A nanobody against a bacterial DUF4258 protein

An isoleucine ends the chain of this bacterial DUF4258 domain-containing protein, offering a binder both a greasy side chain and backbone for hydrogen bonding. Nearby strands add a tyrosine, a phenylalanine and another isoleucine.

Target: MKIQYSKHALAKIEERKIDKTLIERVLINAELTFYDIVNRTFVGISKVKIQEFETNLVVVYTKSEENFKIVTVYPCKNIEKEIKAKEKNRWIRI

Starting nanobody: DVQLQASGGGSVQAGGSLRLSCVASQNISDFIFMGWYRQVPGSQRERVALILSREPKNAGSVEGRFTISRDNAKNSIYLQMNNLKPEDSAVYYCRAVRNGDYWGQGTQVTVSS

A model of the two together, with the target as the first chain:
Amino acid sequence: MKIQYSKHALAKIEERKIDKTLIERVLINAELTFYDIVNRTFVGISKVKIQEFETNLVVVYTKSEENFKIVTVYPCKNIEKEIKAKEKNRWIRI
Amino acid sequence: DVQLQASGGGSVQAGGSLRLSCVASQNISDFIFMGWYRQVPGSQRERVALILSREPKNAGSVEGRFTISRDNAKNSIYLQMNNLKPEDSAVYYCRAVRNGDYWGQGTQVTVSS
Repeated sequence: MKIQYSKHALAKIEERKIDKTLIERVLINAELTFYDIVNRTFVGISKVKIQEFETNLVVVYTKSEENFKIVTVYPCKNIEKEIKAKEKNRWIRI
Repeated sequence: DVQLQASGGGSVQAGGSLRLSCVASQNISDFIFMGWYRQVPGSQRERVALILSREPKNAGSVEGRFTISRDNAKNSIYLQMNNLKPEDSAVYYCRAVRNGDYWGQGTQVTVSS
């Protein structure tokens, strides 16, 4: 498994102090996975702990065979609201 | 508009094998992904196996007992199911995603003890 990070994703990881091992765990075993038909990306979501706080980590990526490219990452506290909004027009649940 | 036709279900004794087939009405090389899902009455559909357009033509799933494969020349995907167990009994649906989300009509698999 090869993982590459975009410049934008690296900036977000540094800004939010996100441990890359959390991102790798989401790629391997996401609690939820979607395909974003607008961005043509996969979206993996899992509950994680960042700096002592529980949150949902959203990992946006592309995949080709065993190669992953992380496009962006962000924490999301109200994941149910995010999913409802995105499933209307763009996220297809896998 | 994509139409999917699933077939190959049936009744089999525990420990047996079945091969499901799904034929698409259009060229499957352009799909984002295709896959197999199953549903027991009263439950939500469960993902069984997934294959992306850019992945190898085979992928394993379900404790290594099932293998999804793709044959672009026949516009088909398959699910080889080995060492079947009664808990594998369900309606199996194929799914394809391209510019929309498309589902087949399903095929029943029944595994008896």

Structures and outcomes here are all computed, with no affinity measurements behind them. Numbering is sequential along each chain, not by an antibody scheme. Every mutation is in the binder, and each mutant is compared with the parent, the best design so far, which only an improved mutant replaces.

1. Problem: Are L52V and E55T tolerated without loss of affinity? Solution: Yes, predicted affinity is about unchanged. In binder CDR2, Val52 covers target Phe42 as leucine does, and Thr55 trades contact with target Glu65 for a hydrogen bond to Glu66. Binder Ile32 also reaches Phe42, to no clear benefit.

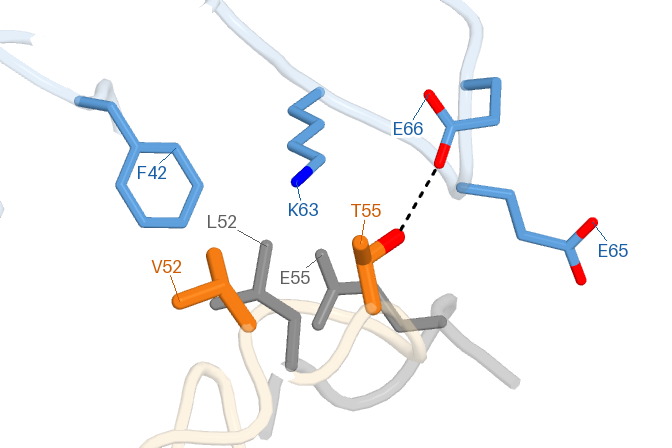
L52V and E55T near target Phe42, Glu65 and Glu66, with old side chains gray, new ones orange and target residues blue. Dashes in these pictures mark polar contacts in a single prediction; the text counts only contacts that most of the models share.

2. Problem: Suppose F33W, L50M and P56A are introduced. What happens to binding? Solution: It would probably weaken greatly, and no reliable pose emerges. In the parent, Phe33 (CDR1) and Leu50 (CDR2) rest on target Ile94, while Pro56 grazes target Glu65. Tryptophan may crowd Ile94, but the three effects cannot be separated.

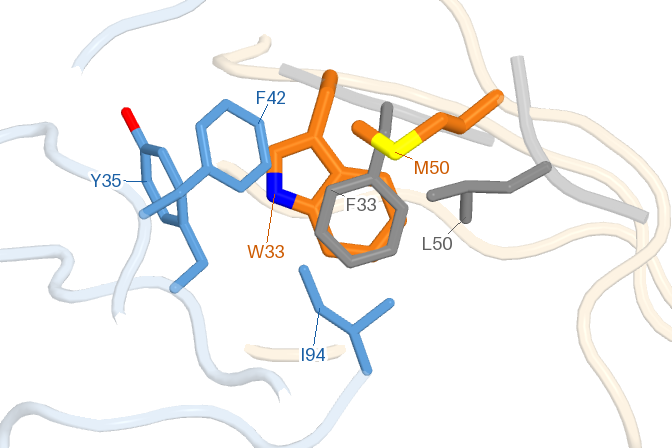
F33W and L50M near target Tyr35, Phe42 and Ile94.

3. Problem: If we make L50Y and V97M, do we lose affinity? Solution: Yes, predicted affinity falls steeply, and placement becomes uncertain. The parent's Leu50 and Val97 (CDR3) meet target Ile94 and Ile92 respectively. A rigid tyrosine may fit poorly where leucine sits, though methionine could share the blame.

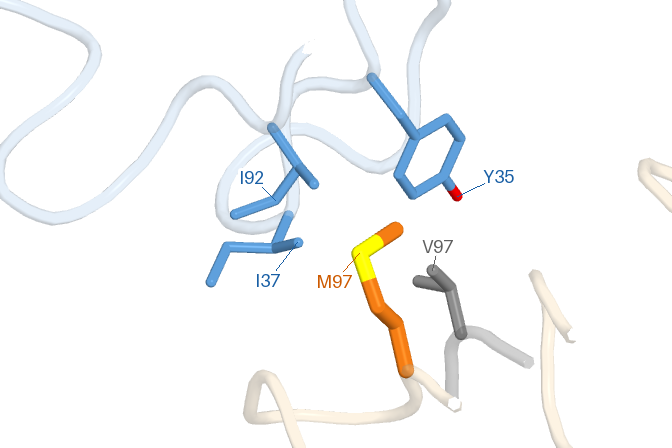
V97M near target Tyr35, Ile37 and Ile92.

4. Problem: Do L50F, E55R and R95Q help or harm binding? Solution: They are predicted to harm it badly, leaving no dependable pose. Together they alter the binder's contacts with target Ile94 and Glu65, and remove CDR3's Arg95, which hydrogen-bonds to the backbone of target Arg93.

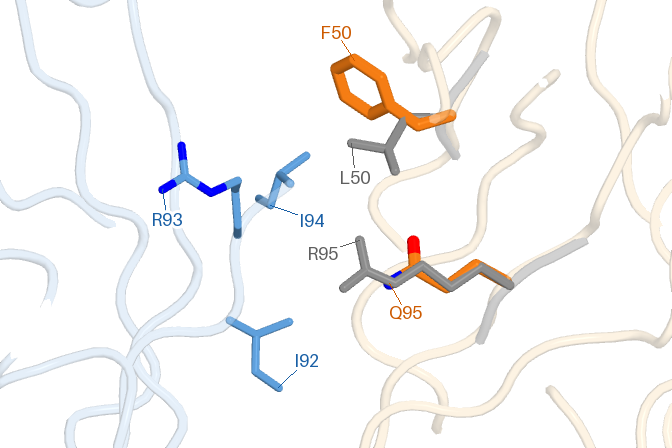
R95Q and L50F near target Ile92, Arg93 and Ile94.

5. Problem: Good or bad for binding: E55T? Solution: Neither, by prediction. The parent's glutamate lies against target Glu65, whereas the shorter threonine only brushes it. That contact seems to count for little.

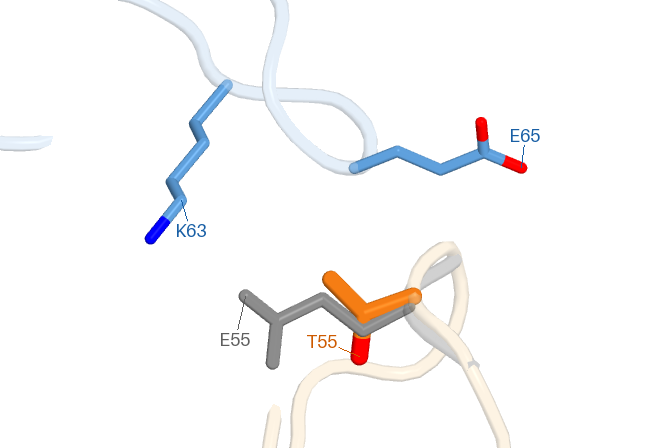
E55T near target Lys63 and Glu65.

6. Problem: We introduce I32W, R95V and D101F. What happens to binding? Solution: Predicted binding decreases sharply, with no trustworthy pose. The parent's Ile32 and Asp101 touch target Tyr35 and Ile92. Large rings could overfill those spots, and valine's side chain cannot make Arg95's hydrogen bond.

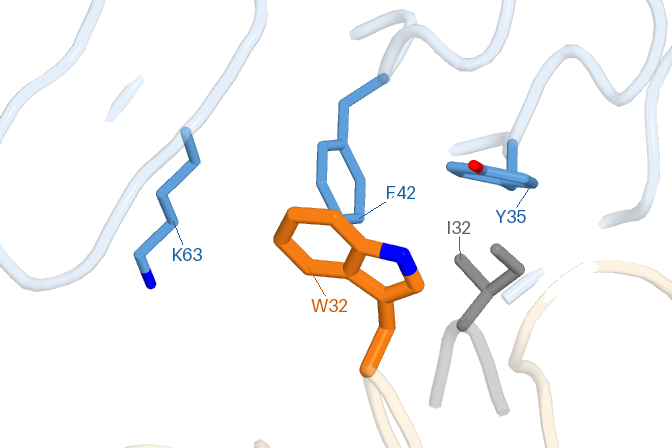
I32W near target Tyr35, Phe42 and Lys63.

7. Problem: Are L52I, E55Q and K57L tolerated? Solution: Yes, predicted affinity even improves, and this becomes the parent. Ile52 stays on target Phe42, Gln55 skims target Lys63 and Glu66, and position 57 makes no lasting contact either way. Binder Ile32 gains Phe42 and Ser53 gains Lys63, while binder Arg47 and Leu50 stop packing against target Ile94. No single mutation can take the credit.

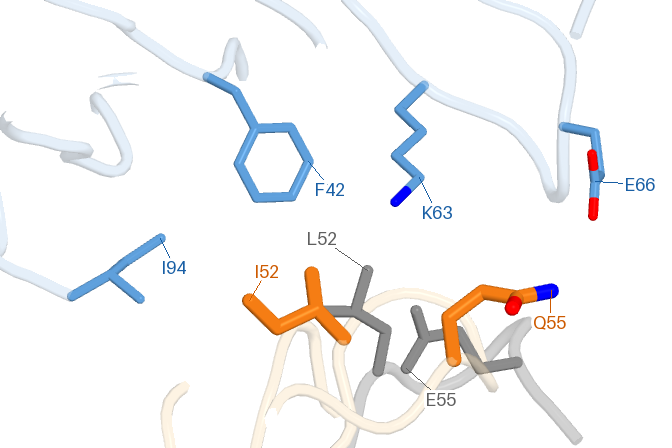
E55Q and L52I near target Phe42, Lys63, Glu66 and Ile94.

8. Problem: Suppose I32V is introduced. What happens to binding? Solution: Probably little change. Valine, one carbon smaller, still reaches target Tyr35 and Phe42, so that carbon appears dispensable. The parent keeps Ile32.

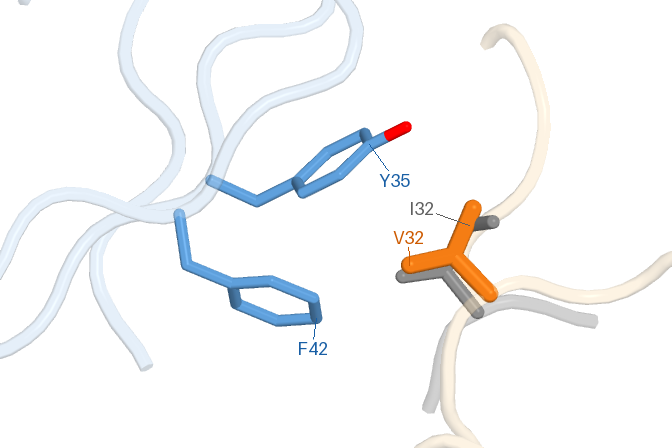
I32V near target Tyr35 and Phe42.

9. Problem: If we make R95K and G100L, do we lose affinity? Solution: Yes, the predicted loss is large, and the pose is unresolved. Lysine keeps the charge but lacks the forked tip of the arginine that bonds to target Arg93's backbone. Replacing Gly100, at the fringe of target Ile92, may also strain CDR3.

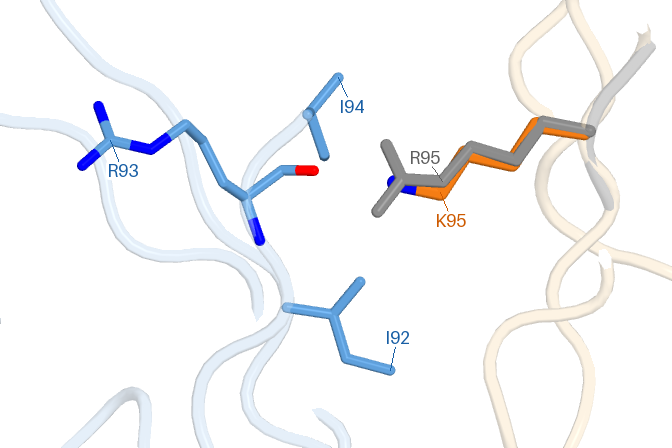
R95K near target Ile92, Arg93 and Ile94.

10. Problem: Do I52V, S53R and Q55T help or harm binding? Solution: They harm it in the prediction, and the binder shifts. Val52 adds target Tyr35, Thr55 bonds to target Lys63's backbone, and Arg53 leaves Lys63 to bond with Tyr35. Arg53 also nears target Arg40, and binder Ile32 and Asp101 lose target Phe42 and Ile92 respectively. The contacts single out no cause.

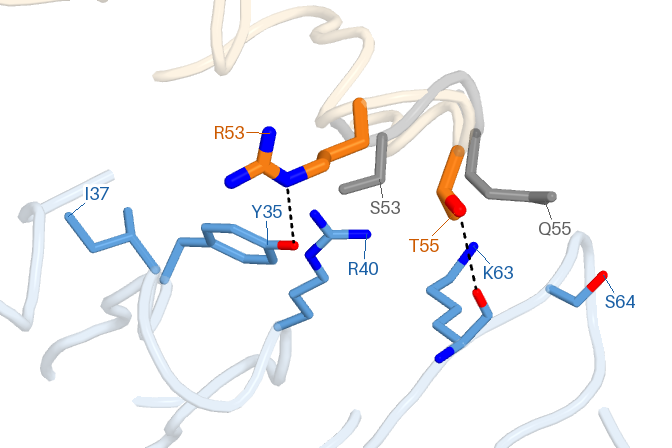
S53R and Q55T near target Tyr35, Ile37, Arg40 and Lys63.

11. Problem: Good or bad for binding: M34L, I52V and S53R? Solution: Bad, as modelled. Position 34 stays off the target. In a shifted pose, Val52 spans target Tyr35 and Phe42, while Arg53 bonds to Tyr35 and target Ile37's backbone, beside the like charge of Arg40. Ile32 and Asp101 lose the same contacts again, so new hydrogen bonds need not mean a net gain.

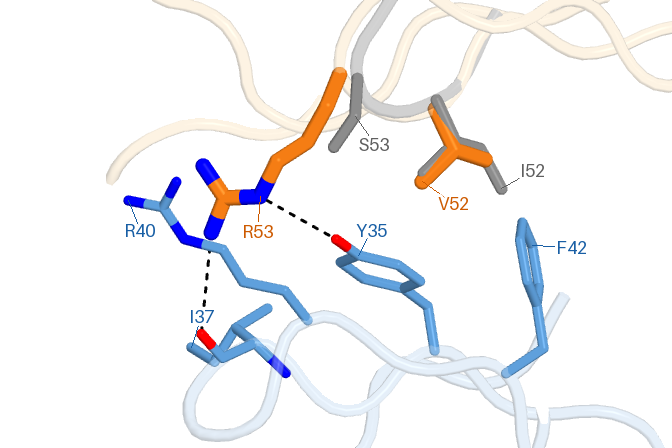
S53R and I52V near target Tyr35, Ile37, Arg40 and Phe42.

12. Problem: We introduce R95Q. What happens to binding? Solution: Predicted binding drops drastically, and no convincing pose remains. This single change shows that Arg95 matters. Shorter, uncharged glutamine probably cannot sustain its hydrogen bond to target Arg93's backbone.

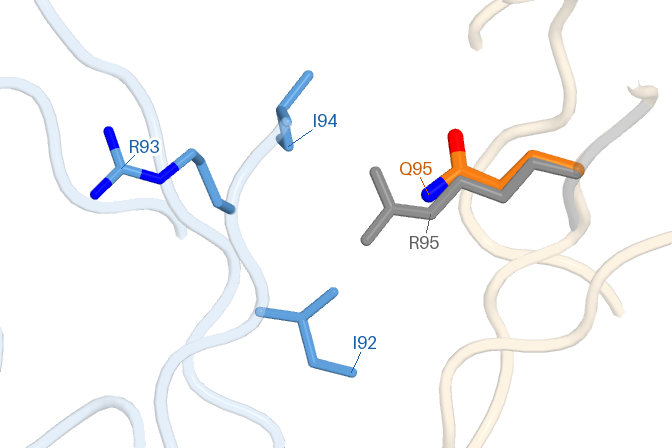
R95Q near target Ile92, Arg93 and Ile94.

13. Problem: Are F33L, S53R and Q55T tolerated? Solution: Yes, predicted affinity rises, giving a new parent. The pose shifts, with Arg53 bonding to target Tyr35 and Ile37's backbone, still beside Arg40. Leu33 only grazes target Ile92 and Ile94, Thr55 loses contact, and Leu50 regains Ile94. Unlike mutant 10, this one has Leu33 and retains Ile52; either difference may help the shifted pose settle.

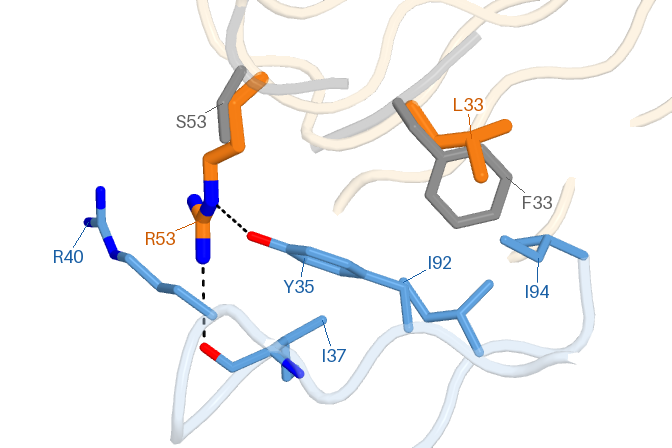
S53R and F33L near target Tyr35, Ile37, Arg40, Ile92 and Ile94.

14. Problem: Suppose I52V and V97W are introduced. What happens to binding? Solution: It would likely improve, and both are carried forward. Val52 gives up target Ile94 but keeps Tyr35 and Phe42. Trp97 bridges target Ile37 and Ile92, where valine reaches only Ile92. Binder Leu33 settles on Ile94, and Thr55 and Leu57 on Phe42. Broader hydrophobic coverage plausibly explains the pair's gain.

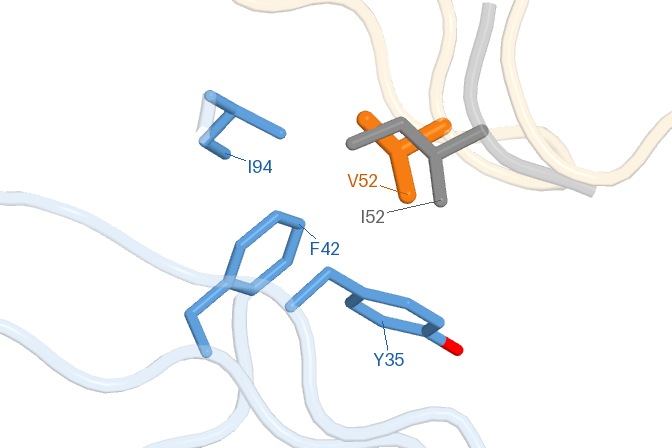
I52V near target Tyr35, Phe42 and Ile94.

15. Problem: If we make P56I, do we lose affinity? Solution: No, we are predicted to gain it, and this becomes the parent. Either residue merely brushes target Lys63, but neighbouring Thr55 now bonds to Lys63's backbone. Removing proline's ring may let CDR2 adjust.

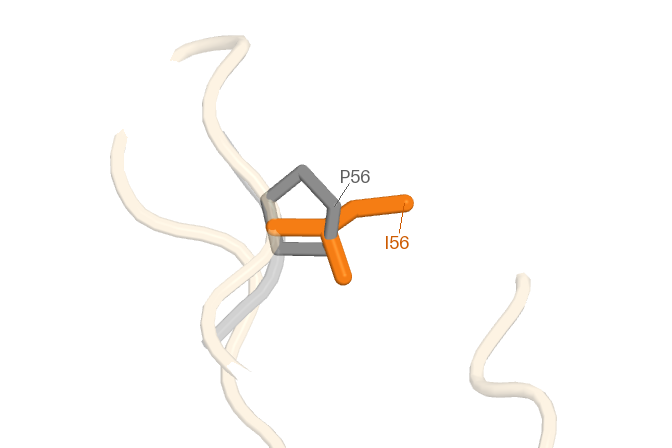
P56I, with no target residue close enough to be drawn.

16. Problem: Do L33S, T55I and W97Q help or harm binding? Solution: The prediction is harm. Ser33 scarcely reaches target Ile94, Ile55 lacks threonine's bond to target Lys63, and Gln97 gives up target Ile37. New hydrogen bonds, from Gln97 to target Arg93's backbone and from Ile56's backbone to Lys63, apparently cannot repay the lost packing.

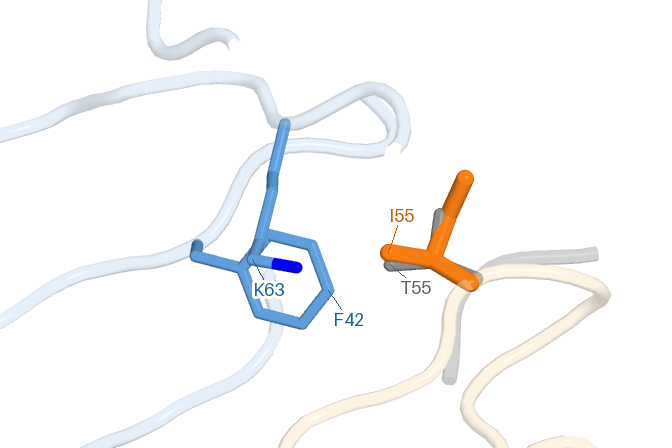
T55I near target Phe42 and Lys63.

17. Problem: Good or bad for binding: L50N, V52L and R95K? Solution: Very bad, as computed. Leu52 keeps target Tyr35 and Phe42, and Lys95 keeps the bond to target Arg93. However, polar Asn50 hardly meets target Ile94, which also loses binder Leu33's packing and Arg47's hydrogen bond. That loosening may be the cause, though no mutation is isolated.

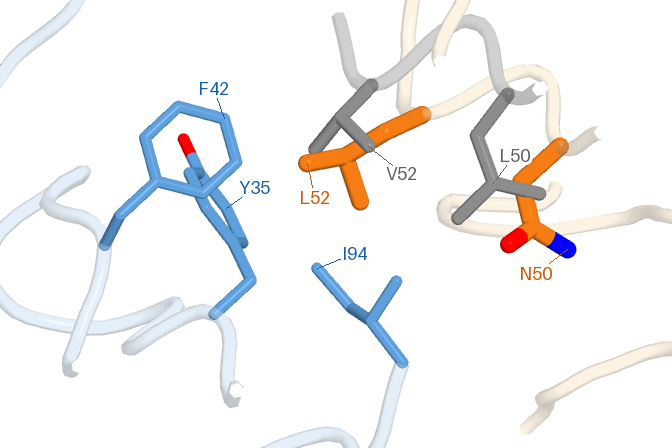
V52L and L50N near target Tyr35, Phe42 and Ile94.

18. Problem: We introduce L33I, V52F and R95D. What happens to binding? Solution: Predicted binding falls heavily, without a credible pose. Aspartate cannot donate Arg95's hydrogen bond to the target backbone. The other two mutations may disturb packing on target Ile94, Tyr35 and Phe42.

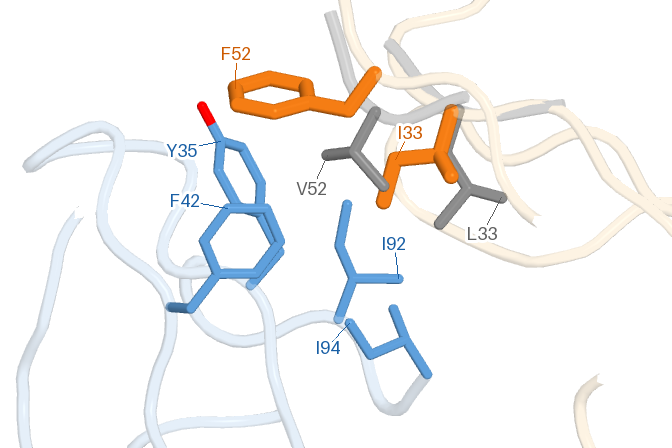
L33I and V52F near target Tyr35, Phe42, Ile92 and Ile94.

19. Problem: Are R53S, L57V and R95I tolerated? Solution: No, much predicted affinity is lost, and the binder docks differently. Ser53 moves from target Tyr35 to Ile94, Val57 from target Phe42 and Lys63 to Ile92, and Ile95 just grazes target Arg40. Losing both arginines' hydrogen bonds probably unseats the binder.

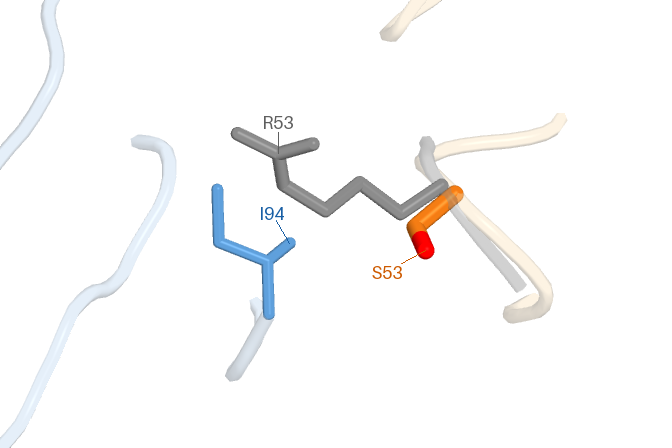
R53S near target Ile94.

The best design is mutant 15, carrying F33L, L52V, S53R, E55T, P56I, K57L and V97W. Its interface is modelled with confidence, and its predicted binding far exceeds that of the start.

Final nanobody: DVQLQASGGGSVQAGGSLRLSCVASQNISDFILMGWYRQVPGSQRERVALIVRRTILNAGSVEGRFTISRDNAKNSIYLQMNNLKPEDSAVYYCRAWRNGDYWGQGTQVTVSS

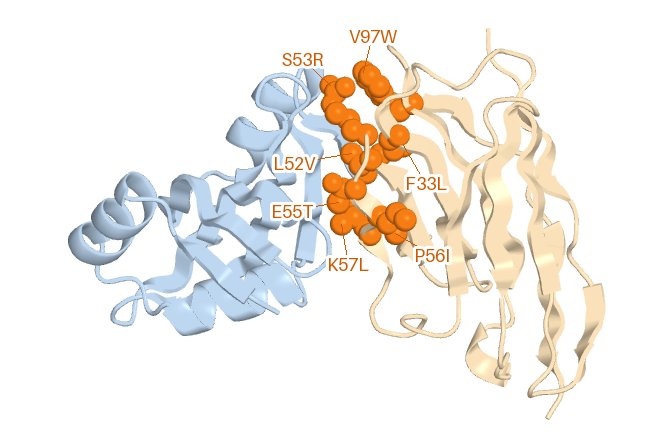
The whole final complex, with the target pale blue, the binder pale orange and side chains that differ from the start as orange spheres.

What does this target want? The predictions favor a hydrophobic cover fastened by hydrogen bonds to its backbone. At its tail, they favor binder Arg95 bonding to target Arg93 and framework Arg47 bonding to target Ile94, with binder Leu33, Tyr37 and Leu50 around that isoleucine. Target Tyr35 and Phe42 suit modest aliphatic side chains at binder positions 32, 52 and 57, while target Ile37 and Ile92 accommodate a broad tryptophan at 97. In the final setting, binder Arg53 bonds to Tyr35 despite nearby target Arg40, and Thr55 bonds to target Lys63's backbone, with isoleucine preferred over proline at 56.

The clearest thing to avoid is replacing Arg95. The predictions also disfavor replacing Leu50, putting large rings at 32, 33 or 52, and making 33 or 97 small or polar, although these warnings come only from combined mutations.